The target was a STAS/SEC14 domain-containing protein from Thalassomonas.

Target sequence: MPYFCTWEAKGVYLRFSGVVTLAEVTESDDAMYEDPRFADIDYFIWDASKVTSLSLSDTQVDITAVRDMRVSLKKDRLKCAFIATEQRLIKQLEQYLEKTKALKICWQMALFQDIDRARQWLSE

Starting minibinder: DRERRERRLERAEEYLERIREAFQNGDPEEASELIERFLEAVEELFGGDEGSAIYRFLYSRLLDAIDEFRRR

In silico complex, binder last:
């Protein structure tokens, strides 16, 4: 499924729907990381409120986390808000967050069930 | 094919040692570049299911290197 991306004054809003593939995660991450504006953002929002599942193997999630860790070596401050409502997806995202902790990614990461809670957290 | 996989495994392990050294030298630009090369080498190993087991071994070694660096 295609994704939607909007650049905000100090952040990025990404929205996915349906079943998310590795290609979509890779393409959206690369587009954001390679954009000159990325150096200036304080946060990103990964809105998966309309997503039913991630079509990624455990190994593919590991690779994604290592890619994020590589970026975090050069971008040392970022707040990452993930939004999910489907319980199986929440579990998949929690597994991803555990991998980012194991990789000691310096970014602040949190999972929310709605965008208002995410936006409130990002303002803190 | 077996020789090709062994060379790629050796190359991935060489990148892991260089990543460890870059962390110890406090060189995040070098570490980031080496991690990219590590991922490229590992991606070539994923051509079959056996790549997942090899990846997990190499991933655990990467975690060890990161843990040593972050302890400082």

Every structure and every effect on binding described here was computed, and none was measured.

The first candidate, Arg56Tyr in binder helix 3, lost to the starting design on predicted affinity. Arg56 had formed salt bridges with the target's Asp58 and Asp62, and with tyrosine there the complex could no longer be modelled reliably. Those two acids probably needed a positive partner, even though the arginine also sat near the like charge of target Lys99.

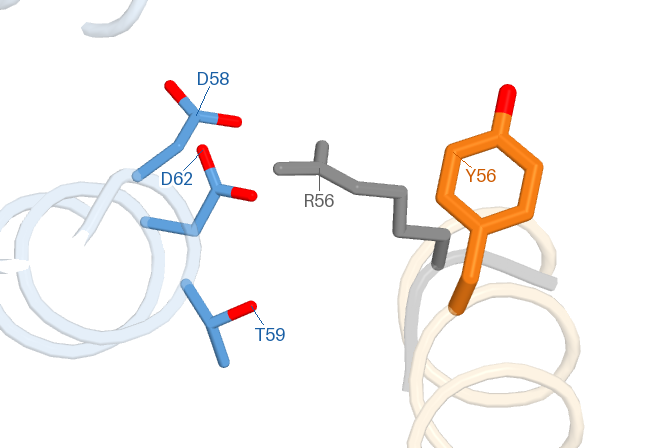
Arg56Tyr beside target Asp58, Thr59 and Asp62, with the old side chain gray, the new one orange and target residues blue. The close-ups each come from a single predicted structure, whose polar contacts are dashed; the discussion ignores those that don't recur across predictions.

When Leu63Ala was introduced into the same helix, predicted binding weakened. The leucine had rested against the target's Ala102 and Leu103, whereas the alanine variant had no dependable docking position. A lone methyl group was presumably too short to cover that hydrophobic patch.

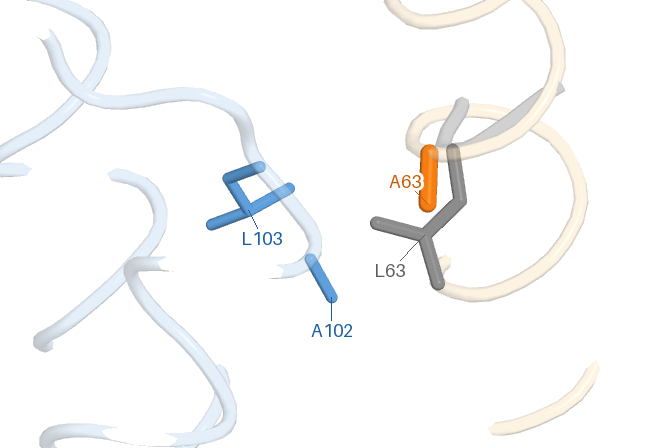
Leu63Ala with target Ala102 and Leu103.

With Ser32Gly in helix 2, the binder's modelled hold on the target loosened. Ser32 had lain against target Lys74, and without it the placement of the binder became uncertain. Glycine offers no side chain for contact and tends to destabilize helices, and either could have contributed.

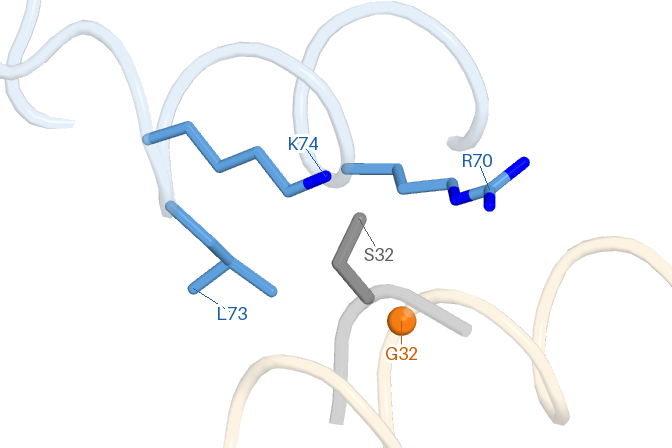
Ser32Gly near target Arg70, Leu73 and Lys74.

With Asp67Gln in helix 3, the binder was predicted to underperform the running best, still the starting design. The aspartate had both packed against target Lys104 and formed a salt bridge with it. Glutamine kept the packing and hydrogen-bonded to the backbone of target Ala102, while binder Glu36 gained a salt bridge to target Arg70. Apparently those gains did not make up for losing the negative charge beside Lys104.

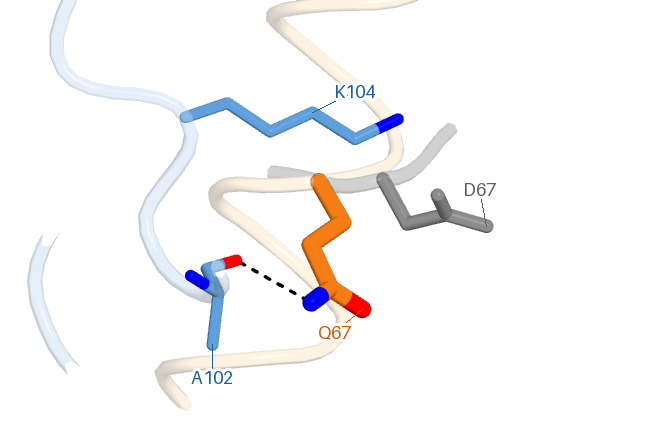
Asp67Gln with target Ala102 and Lys104.

Against the running best, the Tyr59Phe variant lost on computed affinity. This helix 3 tyrosine had touched the target's Asp62, Val66 and Leu103, and removing just its hydroxyl left no convincing bound arrangement. A polar tip may suit the neighbouring aspartate, although no hydrogen bond was seen to support that reading.

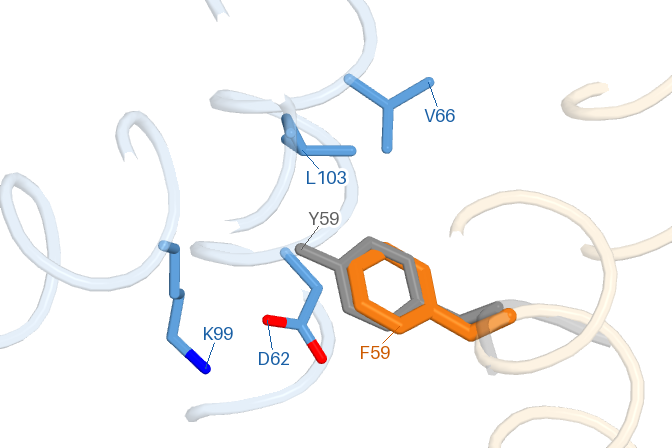
Tyr59Phe among target Asp62, Val66, Lys99 and Leu103.

Introducing Leu62Phe into helix 3 improved predicted binding, and this candidate became the running best. Leucine had reached only Val66 on the target, but the phenyl ring reached Val66, Met69 and Leu103. It likely filled the space between these nonpolar side chains more completely.

Elsewhere, binder Tyr55 gained a hydrogen bond to target Asp62 and stopped packing against target Ile63, while binder Glu29 and Ser32 eased away from target Lys74.

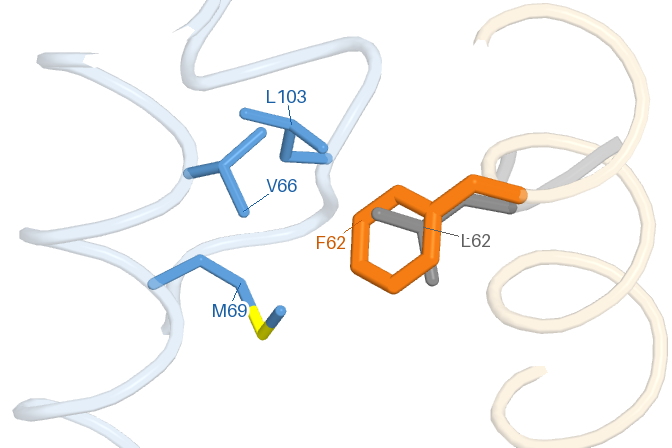
Leu62Phe with target Val66, Met69 and Leu103.

With Ser32Arg added to the Phe62 design, the predicted grip loosened sharply. The serine had by then been hydrogen-bonding to target Arg70, and the arginine variant could not be placed with any certainty. Putting a long, positive side chain next to the target's Arg70 and Lys74 plausibly caused repulsion, crowding or both.

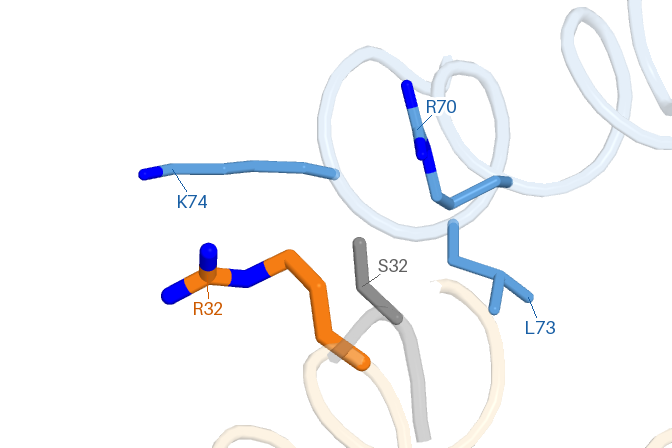
Ser32Arg near target Arg70, Leu73 and Lys74.

Carrying Glu43Arg in helix 2, the binder fell short of the running best in the prediction. The glutamate had only grazed target Ile63, and the arginine made no lasting contact. So small a change in contacts explained little, though the charge reversal may have been unwelcome on a target face that also carries Arg67.

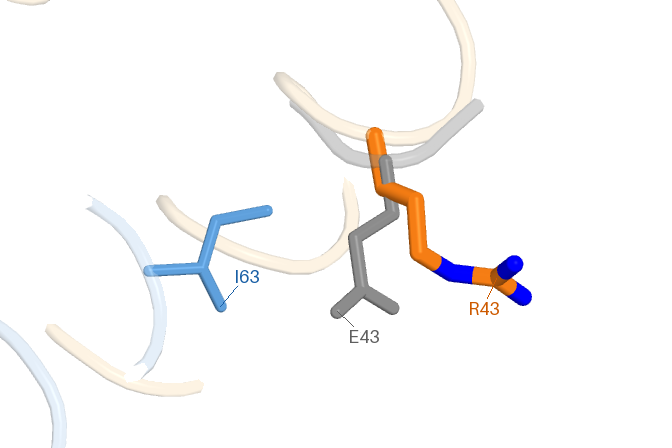
Glu43Arg beside target Ile63.

The Tyr59Met variant lost to the running best on predicted affinity. In this background the tyrosine had packed against target Asp62, whereas methionine leaned on target Val66 instead. Together with the phenylalanine result, this suggested that hydrophobic bulk alone was not enough at this position.

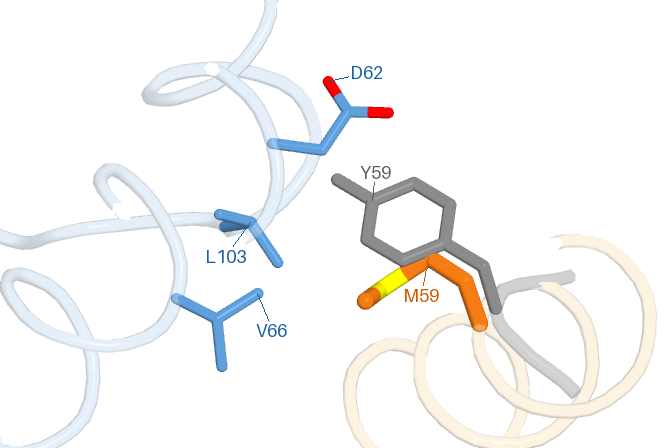
Tyr59Met with target Asp62, Val66 and Leu103.

When Pro28Leu went into helix 2, computed binding improved, and the mutation was carried forward alongside Phe62. Proline had packed against target Leu73, yet leucine only brushed it, so the contacts did not account for the gain. The change may have let the start of the helix settle differently, but that is speculation.

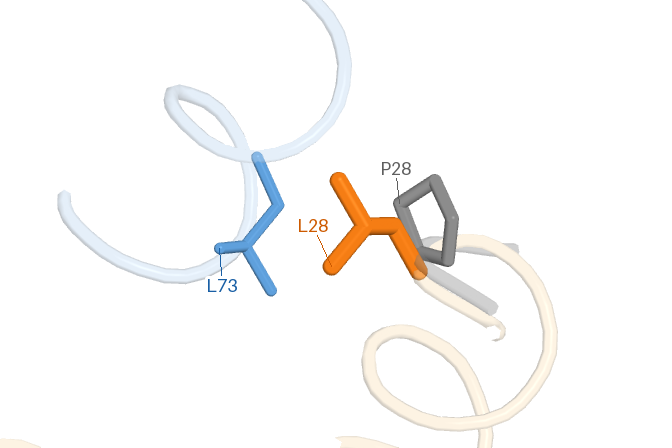
Pro28Leu beside target Leu73.

With Leu28Trp at that same position, the modelled hold loosened. Tryptophan skimmed target Leu73 just as leucine had, and binder Glu43 picked up packing against target Ile63. The large ring bought no extra contact of its own, but nothing in these contacts showed why it did worse. Leu28 stayed.

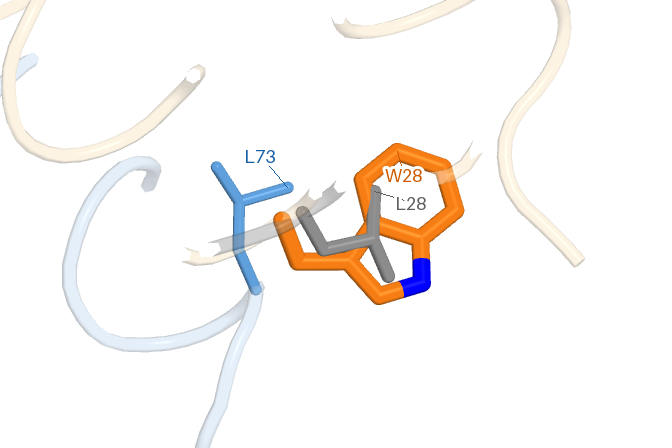
Leu28Trp beside target Leu73.

With Glu50Asp in the loop between helices 2 and 3, the binder roughly matched the running best in predicted binding. Glutamate had been in faint contact with the target's Ser57 and Thr59, and the shorter aspartate touched nothing consistently. Binder Glu36 gained a salt bridge to target Arg67 and binder Glu43 packed against target Ile63, while binder Ser32 lost a backbone hydrogen bond to target Arg70. The loop residue seemed to contribute little, and the mutation was not kept.

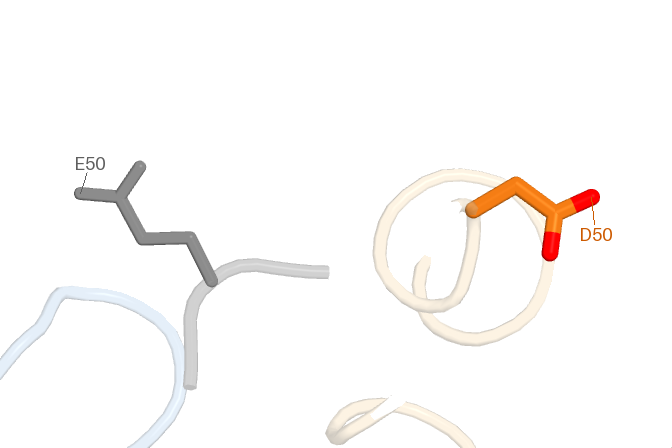
Glu50Asp, with the old binder laid onto the new pose and no target residue close enough to be drawn.

Against the running best, Tyr55Leu in helix 3 about tied on computed affinity. Leucine preserved the packing against target Thr59 but could not make tyrosine's hydrogen bond to target Asp62. Binder Leu39 gained contact with target Ile63 and binder Tyr59 with target Val66, while binder Ile35 came off target Met69. Either the hydrogen bond was worth little or the repacking offset its loss. Tyr55 was retained.

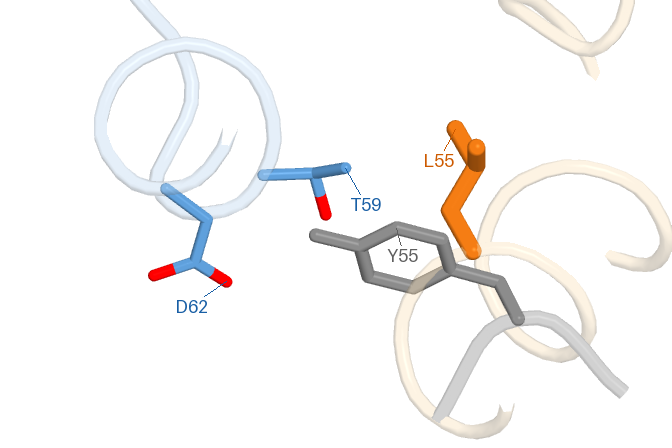
Tyr55Leu with target Thr59 and Asp62.

Once Ser32Gln was introduced, predicted binding improved, giving a new running best. Serine had made two hydrogen bonds with target Arg70, one through its own backbone. Glutamine kept that backbone bond, hydrogen-bonded to the backbone of Arg70, and packed against the target's Arg70, Leu73 and Lys74. Meanwhile, binder Glu36 switched its salt bridge from target Arg70 to target Arg67, and binder Ile35 lost contact with target Met69.

The variants at this position suggested a preference for a neutral polar side chain with some reach. Glycine offered nothing, serine was short, and arginine brought positive charge to an already positive patch.

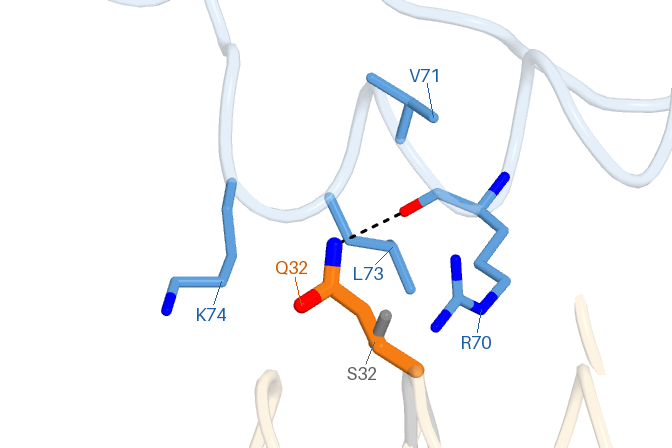
Ser32Gln with target Arg70, Val71, Leu73 and Lys74.

With Ala53Asp early in helix 3, the computed hold was essentially unchanged, and the mutation was left behind. Neither side chain made steady contact with the target, which probably explains the indifference. Binder Glu50 gained a hydrogen bond to target Ser57, while binder Glu36 lost its salt bridge to target Arg67.

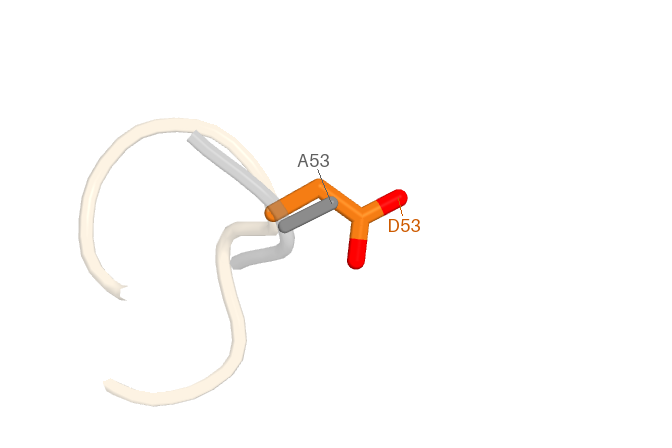
Ala53Asp, with no target residue close enough to be drawn.

With Tyr59Met in place, now alongside Leu28, Gln32 and Phe62, the binder was predicted to underperform the running best by a wide margin. Tyrosine's packing against target Asp62 was again lost, and this time methionine hardly reached target Val66. That missing substitute contact may be why the penalty was larger than before.

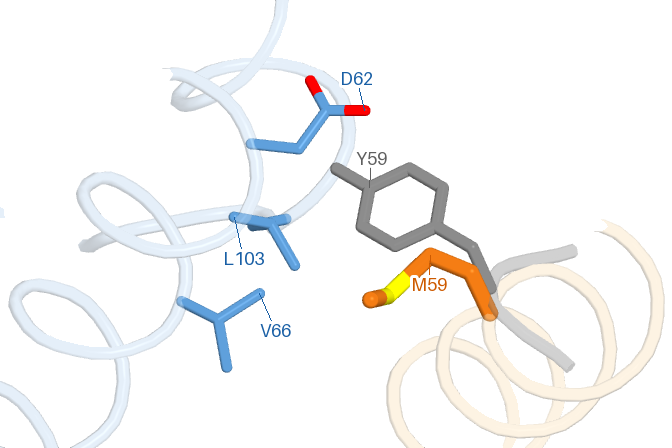
Tyr59Met in the Gln32 background, with target Asp62, Val66 and Leu103.

The Glu29Trp variant in helix 2 lost heavily to the running best on predicted affinity. Glutamate had made only glancing contact with target Lys74, whereas tryptophan packed against it, so more contact came with a worse result. One possible reason is that the negative charge had been helping near the lysine even without a salt bridge.

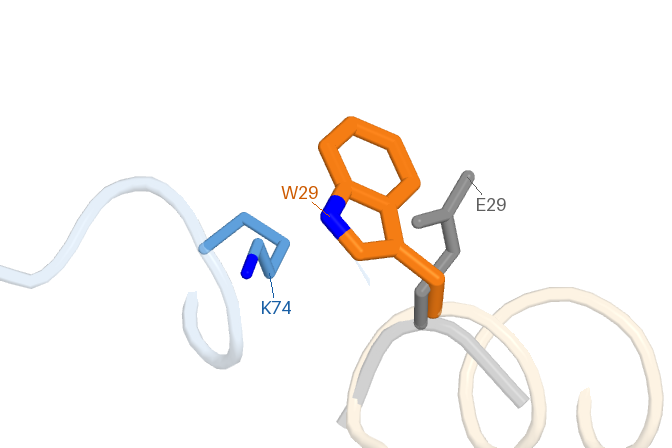
Glu29Trp beside target Lys74.

The best design overall combined Leu62Phe, Pro28Leu and Ser32Gln. It was predicted to bind far better than the starting design, and its interface was modelled with confidence.

Final sequence: DRERRERRLERAEEYLERIREAFQNGDLEEAQELIERFLEAVEELFGGDEGSAIYRFLYSRFLDAIDEFRRR

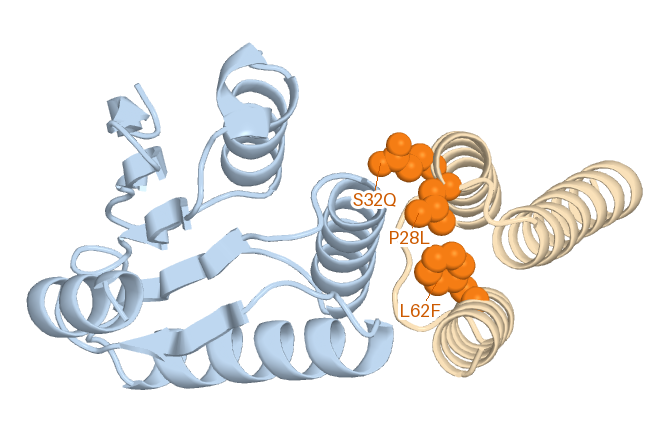
The whole final complex, with the target pale blue, the binder pale orange and the side chains that differ from the start as orange spheres.

For this target, the predictions favored a well-filled hydrophobic centre over its Val66, Met69, Ala102 and Leu103. On the binder, that meant an aromatic ring at 62 and a full-sized aliphatic side chain at 63. Binder Phe23, Ile35, Leu39 and Ile66 supplied further packing but were never varied. Binder position 59 preferred tyrosine, lying against target Asp62, to phenylalanine or methionine, and position 28 did best with leucine for reasons that stayed unclear.

Around that centre, the predictions favored polar groups matched to the target's charges. Binder position 32 did best with neutral glutamine against target Arg70, Leu73 and Lys74. Binder Asp67 suited target Lys104, binder Arg56 suited the acidic Asp58 and Asp62 in the starting design, and binder Glu36 and Glu43 both paired with target Arg67 in the final model. Binder positions 50, 53 and 55 tolerated the one substitution each received.

The changes to avoid, by these predictions, were arginine at binder position 32 or 43, trimming 32 to glycine or 63 to alanine, removing the charge at 56 or 67, replacing Tyr59 with a purely nonpolar residue, and tryptophan at 28 or 29.